# Mutating a minibinder against a ketosteroid isomerase-like protein

The target is a ketosteroid isomerase-like protein from Actinomycetes.

Target sequence: MSTTTTSTALDVVSAYHAAWTSGDLDSAIALVADDVVVHAPGEDVIGKEAYREYLGGFLQIMTGHTPLAAFGDDQQAVLFYFPHTPVTQSAPASERFVVSDGKIKESHLVFDRLSYAPPEEAH

Starting binder sequence: SRYIRRYFKENPKAREEAIYLYGLIKSGIFTEEESFSFLNRQYGISRKDFKEILKEVEKEVNQ

Backbone model:
């Protein structure tokens, strides 16, 4: 008889993060609940399809990332990393996830939106 | 418009920045109004010119 194990929240979130940061939105979204709620700077992102569009939008400007820390237990995980864009490679981002039934149900995304603003230029 | 296309041809970095700002709007990191405020403060771009820039970039990105 095989033993069935439940993935930890960190296992789910790590797979999700690796997929979307490599551009594999299909694999990433497969780990997200249909009724996900994402608390992002600005407005909440509600539902799996809206979340796919949100991630796709950021991938248009992302050039890479630097992972810094990952922690989690059976129910939650926290990631801390630096997304890379043309304007910065040192703007920290953090995401706290709630995982239920092997799917991301909720997240709280923290970053400073002004870190992505284009630099000021004199004329 | 014609003057926006000419400006981008003469200023390739401005074109790259406009494409980036379009991505910020689409990612939800900035609203359209916030992006206009940044460009108006940085470059003195009018709201009319901002709208034209977004239209030009959208055509380019979606081609």
């Amino acid at each position: 008889m095989s033993t069935t194990t439940t993935s930890t929240a960190l296992d789910v979130v790590s797979a999700y993060h690796a997929a979307w940061t490599s551009g594999d939105l299909d694999s990433a979204i497969a780990l997200v609940a249909d009724d996900v709620v994402v608390h992002a700077p600005g407005e909440d992102v509600i539902g799996k399809e809206a979340y796919r569009e949100y991630l796709g939008g950021f991938l248009q400007i992302m050039t890479g990332h630097t992972p810094l820390a990952a922690f989690g237990d059976d129910q939650q995980a926290v990631l801390f990393y630096f997304p890379h864009t043309p304007v910065t490679q040192s703007a920290p981002a953090s995401e706290r996830f709630v995982v239920s039934d092997g799917k991301i149900k909720e997240s709280h995304l923290v970053f400073d939106r002004l870190s992505y603003a284009p630099p000021e230029e004199a004329h | 418009s014609r003057y926006i296309r000419r400006y981008f041809k003469e200023n390739p970095k401005a074109r790259e920045e406009a494409i980036y700002l379009y991505g910020l709007i689409k990612s939800g990191i900035f609203t359209e109004e916030e992006s206009f405020s940044f460009l108006n403060r940085q470059y003195g771009i009018s709201r009319k010119d901002f709208k034209e820039i977004l239209k030009e970039v959208e055509k380019e990105v979606n081609q």

Every structure and every effect on binding described here comes from a computer prediction, not from a measurement.

## Helices 2 and 3 near target P118

The first design carries the binder mutations L21M and Y43A, and computed binding stays about the same. L21, in helix 2, rests against target P118, whereas M21 finds no lasting partner. Position 43, in helix 3, has none as either tyrosine or alanine. The leucine's contact appears dispensable, and the starting sequence remains the working design.

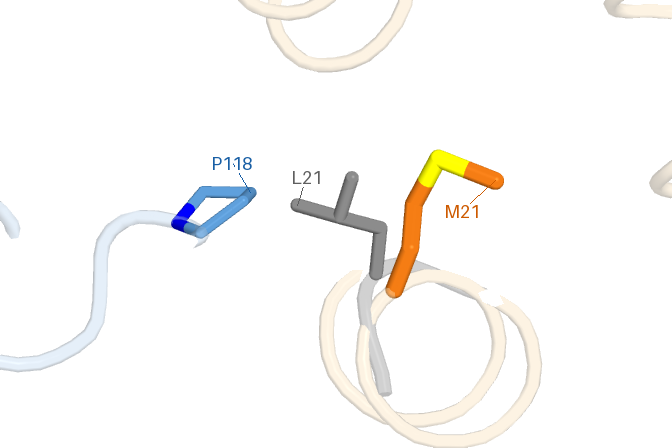
Binder L21M beside target P118, with the old side chain in gray, the new one in orange and the target in blue. Each close-up shows one of several predicted models, with close polar atoms joined by dashes; the text follows the consensus of the predictions, so the two can differ.

With S27T and F38W, computed binding is essentially unchanged. S27 lies against target F58; T27 also reaches target Y54 and G57, and its backbone hydrogen-bonds to Y54. Binder F38 only grazes target A117, while W38 leans on P118. Binder F30 gains P118 too, and binder Q42 loses target E120. The added contacts bring no evident benefit, and neither mutation is kept.

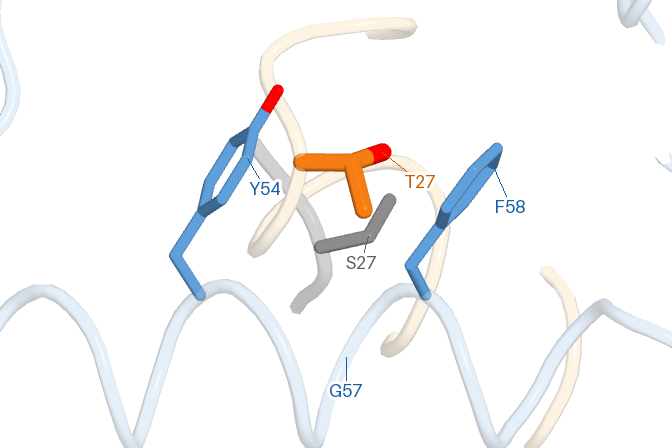
Binder S27T with target Y54, G57 and F58.

Combining F38Q with E58K is predicted to stabilize the complex. In place of the phenylalanine's glancing contact with target A117, Q38 sits against target P118 and hydrogen-bonds to its backbone. Binder position 58, in helix 4, has no persistent contact before or after. Elsewhere, binder E17 gains P118 and Q42 loses E120. An amide plausibly suits exposed backbone better than a phenyl ring does, though the charge reversal at 58 may also contribute. Both mutations enter the working design.

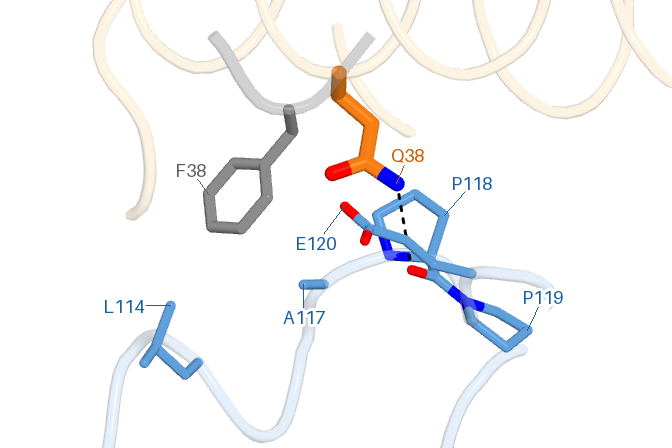
Binder F38Q with target A117, P118, P119 and E120.

## Helix 2 and the loop that follows it

G28W with F30E sends computed binding sharply down. In the working design, loop residue G28 skims target P41 and Y54, and F30 lies on target A117. The variant cannot be placed reliably, so its contacts are unknown. Tryptophan may crowd a turn suited to glycine, or glutamate may be a poor match for a nonpolar contact. Both are dropped.

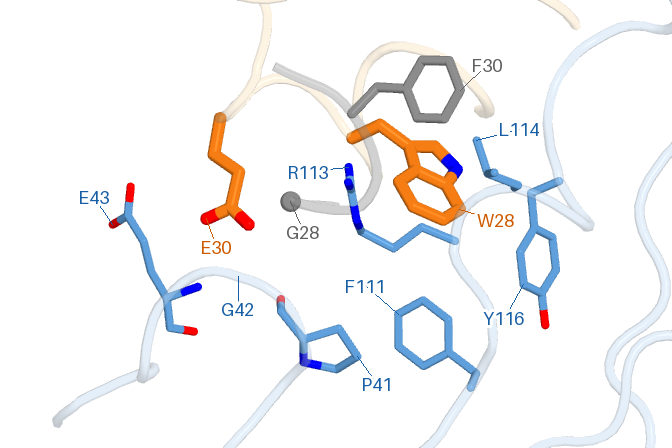
Binder G28W and F30E, overlaid on the working design's pose, near target P41, F111, R113 and Y116.

Y20F and L24K together are predicted to destabilize the complex greatly. Binder Y20 nestles among target I61, T85, P86, V87, Y116 and P118, hydrogen-bonding to T85 and the Y116 backbone. Binder L24 covers I61 and Y116. No dependable arrangement emerges for the variant, but phenylalanine lacks the tyrosine hydroxyl and lysine brings charge to a hydrophobic patch. Either could be responsible, and the working design stands.

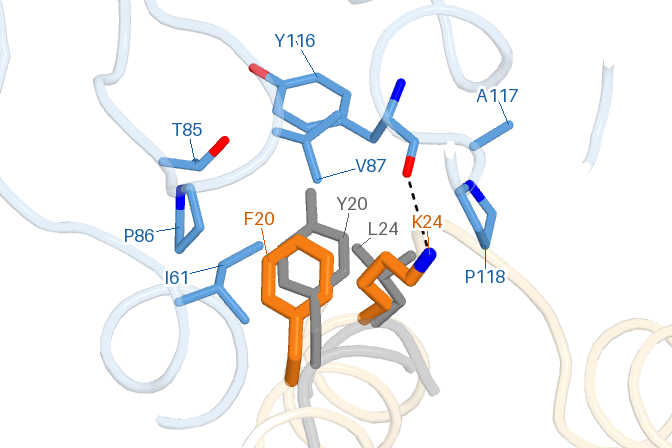
Binder Y20F and L24K among target I61, T85, P86, V87 and Y116.

When I29K is paired with F30K, computed binding goes far down. Binder I29 fits against target F58, F111, R113 and Y116, with a backbone hydrogen bond to R113, while F30 meets A117. Where the lysines would sit is uncertain. They probably sacrifice hydrophobic packing and put positive charge beside the target's arginine. Neither is retained.

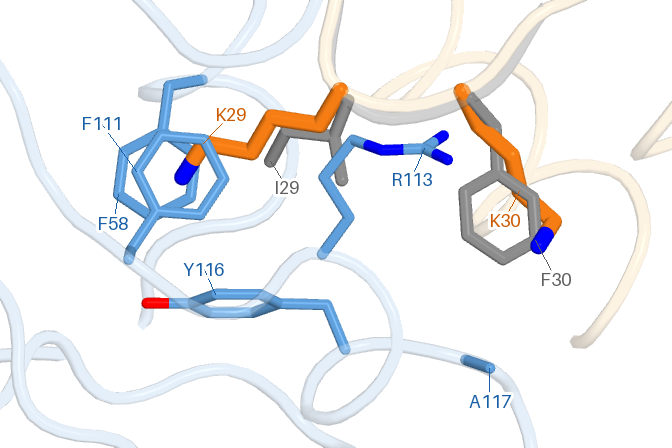
Binder I29K and F30K, overlaid on the working design's pose, near target F58, F111, R113, Y116 and A117.

A design with G23P and L24V is predicted to destabilize the complex severely. Binder G23 passes close to target G57, Q60 and I61, and L24 rests on I61 and Y116; the replacements have no trustworthy placement. Proline could distort helix 2, and valine is both shorter than leucine and less comfortable in a helix. The pair is set aside.

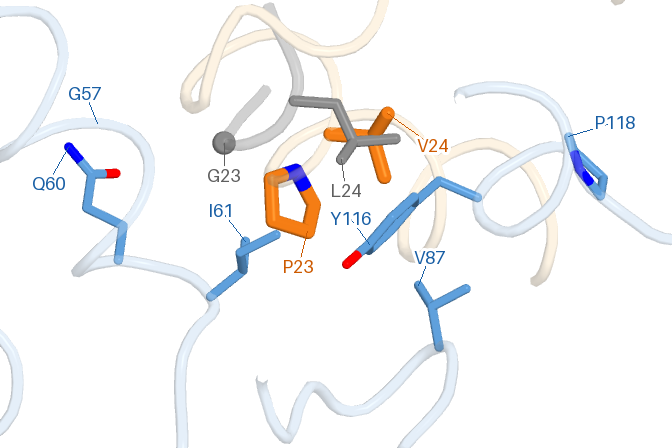
Binder G23P and L24V with target G57, Q60, I61 and Y116.

Computed binding drops steeply with Y20F and Q38F. These remove the hydroxyl from a residue that bonds to target T85 and Y116, and the amide that bonds to target P118, leaving the binding mode unresolved. Since the starting binder accommodates F38, suspicion falls more on Y20F, although it is not tested alone. Y20 and Q38 stay.

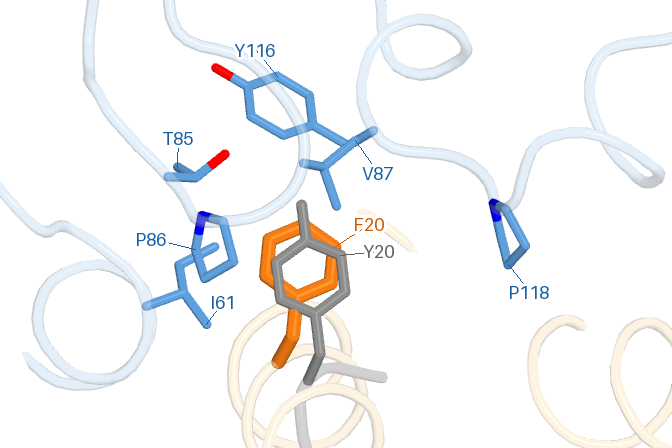
Binder Y20F with target I61, T85, P86, V87, Y116 and P118.

Pairing Y20F with G23N also takes computed binding far down, and the working design is unchanged. The new contacts cannot be read with confidence. Losing the tyrosine's hydrogen bonds would fit all three Y20F designs, but asparagine may also be too large where binder G23 approaches target G57, Q60 and I61.

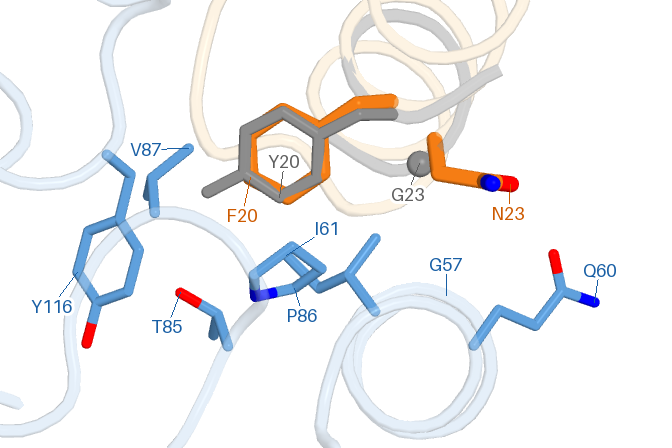
Binder Y20F and G23N near target G57, Q60, I61, T85 and Y116.

L21I plus G23V is predicted to destabilize the complex strongly, and is discarded. Binder L21 touches target P118 and G23 faces the target helix around G57, but the variant settles into no convincing position. Methionine was tolerated at 21, which points toward G23V without clearing isoleucine. Proline, asparagine and valine at 23 all accompany large losses, suggesting little room between the helices.

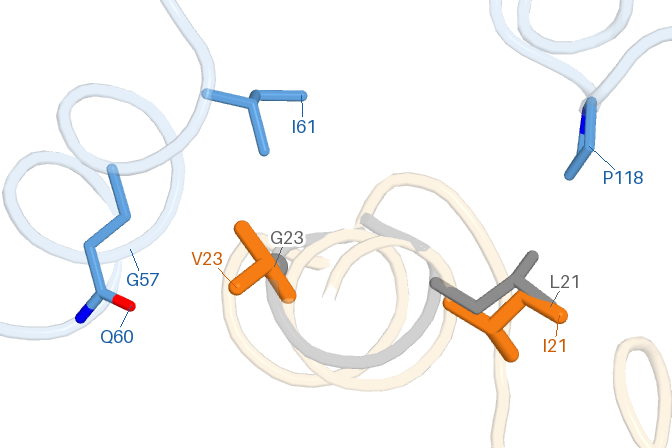
Binder G23V and L21I with target G57, Q60, I61 and P118.

## Along the target helix from E53 to I61

With K26L and S27M, computed binding goes up. Binder K26 touches target G57, and L26 extends this to E53. Where S27 meets only target F58, M27 spreads over Y54, G57, F58, I61 and F111. The binder's G28 backbone gains a hydrogen bond to target R113, while E17 leaves P118 and Y20 loses its T85 bond and its packing against Y116. Flexible, nonpolar methionine likely fills this aromatic patch better than serine, though the two mutations are not separated. Both join the working design.

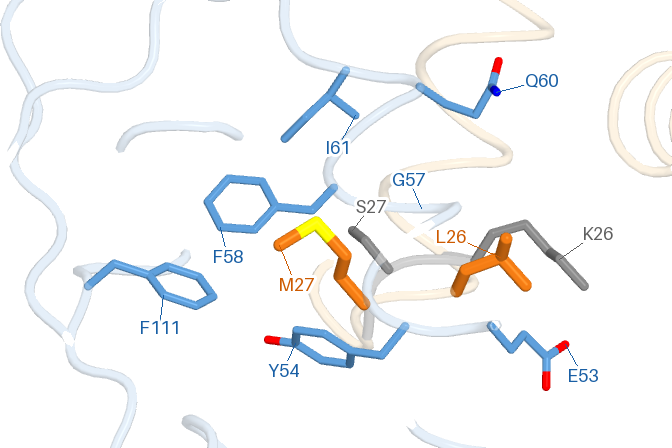
Binder S27M and K26L against target E53, Y54, G57, F58, I61 and F111.

Introducing L26N and E34D is predicted to destabilize the complex by a wide margin. Binder L26 lies across target E53 and G57, whereas E34, salt-bridged to target R113 at the start, now has no regular partner. The variant's placement is unreliable. Short, polar asparagine may cover the target helix poorly, and aspartate may weaken binder helix 3. Neither is carried forward.

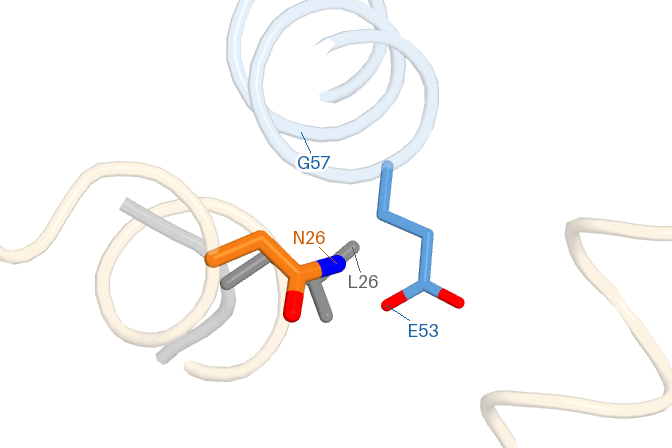
Binder L26N beside target E53 and G57.

L21N with L26Q brings computed binding down heavily, so both leucines stay. L21 contacts target P118 and L26 contacts target E53 and G57; no credible contacts can be assigned to the amides. A second loss with an amide at 26 suggests that nonpolar surface helps there, although asparagine at 21 could also unsettle helix 2.

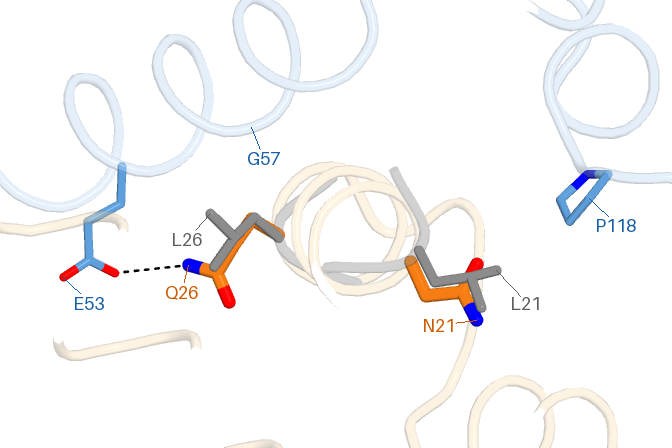
Binder L26Q and L21N with target E53, G57 and P118.

The mutations Y20R and I29L are predicted to destabilize the complex substantially. Binder Y20 lies against target I61, T85, P86 and V87 and bonds to the Y116 backbone, while I29 meets F111 and R113. The variant has no well-defined fit. Arginine probably substitutes poorly for a ring on this largely nonpolar surface, and leucine's different branching may not suit the loop. The working design is kept.

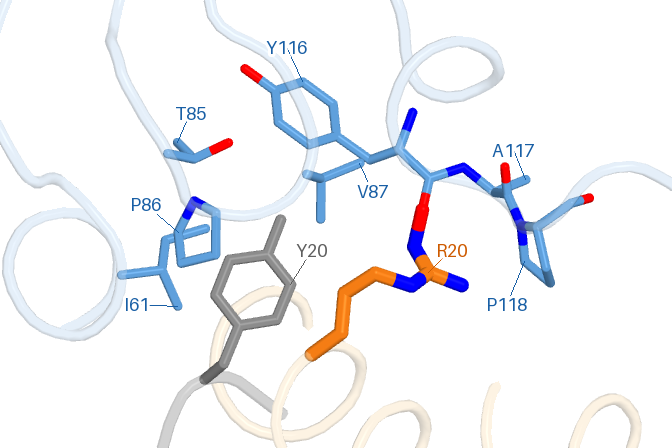
Binder Y20R among target I61, T85, P86, V87 and Y116.

For L24Q with L26I, computed binding goes a long way down. Binder L24 rests on target I61 and L26 on E53 and G57, but their replacements cannot be located with confidence. Glutamine would put a polar group against a hydrophobic partner, and isoleucine moves bulk toward the backbone. Either might cause the loss, and both are left out.

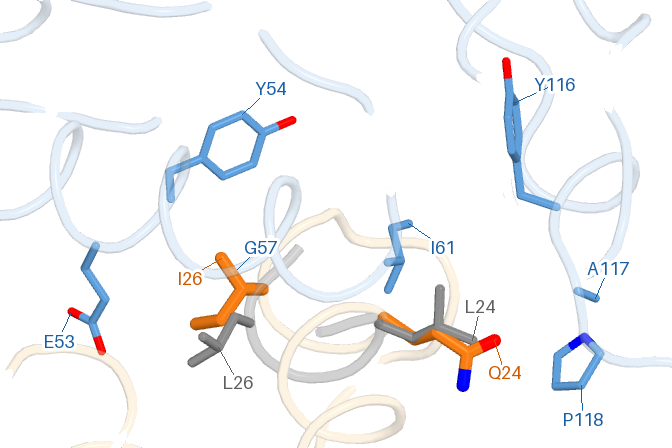
Binder L26I and L24Q near target E53, G57, I61 and Y116.

L24I and E34N are predicted to destabilize the complex. I24 keeps the leucine's contact with target I61 and adds P118, which binder Y20 also picks up. Position 34 has no stable contact in either form. The contacts do not explain the decline, and L24 and E34 remain.

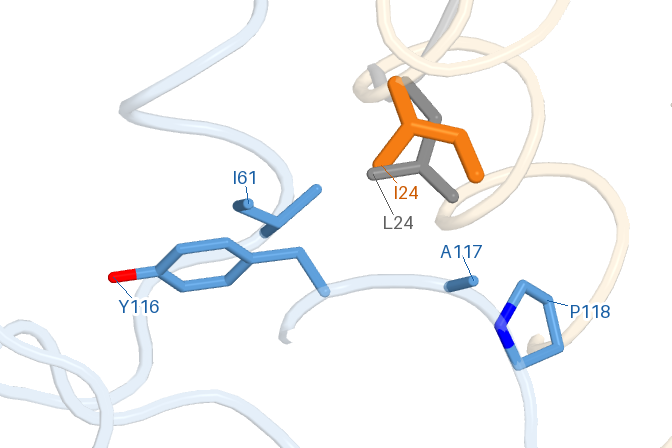
Binder L24I with target I61, Y116, A117 and P118.

With I19H and L26M, computed binding goes up sharply. Binder I19 merely brushes target Q60, whereas H19 hydrogen-bonds to it. M26 covers target E53 and G57, as leucine does. Binder L24 gains target P118 and I29 gains Y116 and A117, while Y20 loses V87 and its Y116 backbone bond, and M27 loses I61. Histidine offers the glutamine a polar partner, and unbranched methionine may mold better to the helix surface, but their shares are unknown. This becomes the working design.

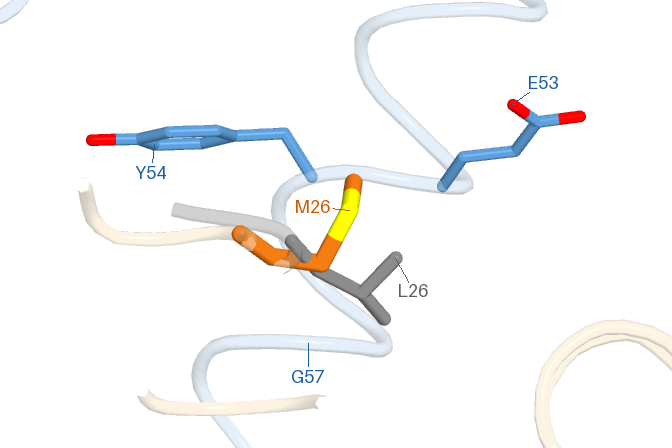
Binder L26M with target E53, Y54 and G57.

Making L24V and M27S is predicted to destabilize the complex greatly. V24 holds target I61 but loses the leucine's contact with P118, and S27 touches target G57 and F58 where methionine covers Y54 and F58. The binder shifts: H19 loses its bond to Q60, and M26 leaves E53 and G57. Binder Y20 regains V87 and the Y116 bond, and I29 regains target F58, without making up the difference. The longer side chains seem to seat helix 2, and both are retained.

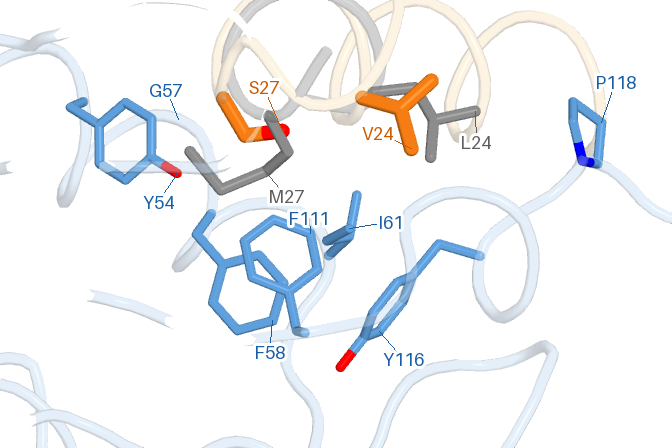
Binder M27S and L24V with target Y54, G57, F58, I61 and P118.

## The whole interface

The best design overall is the one produced by I19H and L26M. It differs from the start by I19H, K26M, S27M, F38Q and E58K, with far higher computed binding and a confidently predicted interface.

Final binder sequence: SRYIRRYFKENPKAREEAHYLYGLIMMGIFTEEESFSQLNRQYGISRKDFKEILKEVKKEVNQ

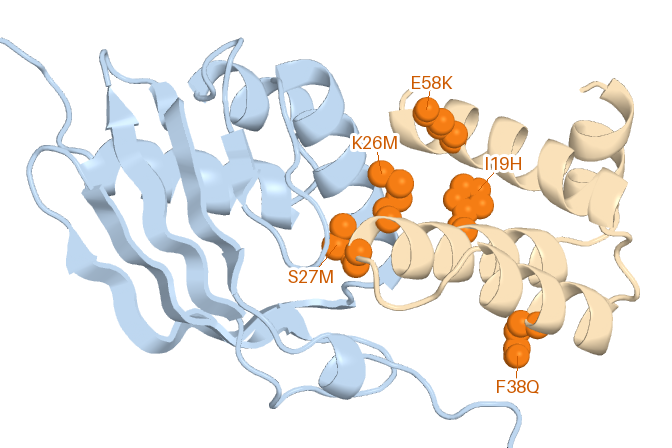
The final complex, with the target pale blue, the binder pale orange and side chains that differ from the start as orange spheres.

The predictions favor an interface carried by binder helix 2 and the following loop, though paired mutations make each single-position preference an inference. Along the target helix, they favor a hydrogen-bonding histidine at 19 for target Q60, glycine at 23, and long, flexible, nonpolar side chains at 26 and 27, where methionines cover target E53, Y54, G57 and F58. They also favor tyrosine at 20 against target I61 and P86, although its hydrogen bonds do not persist, and leucine at 24 between I61 and P118. In the loop, hydrophobic I29 meets target R113, Y116 and A117, and F30 meets P118.

Helix 4 adds support in the final model, with binder K58 forming a salt bridge to target E53 and binder V61 resting on target G56 and Q60. Binder Q38 is no longer among the main contacts, so the gain it shares with K58 cannot be assigned to it alone.

The predictions disfavor replacing Y20, enlarging G23, and using polar or beta-branched residues at 24. They also weigh against amides at 26, a return to serine at 27, bulk at 28, and charge at 29 or 30.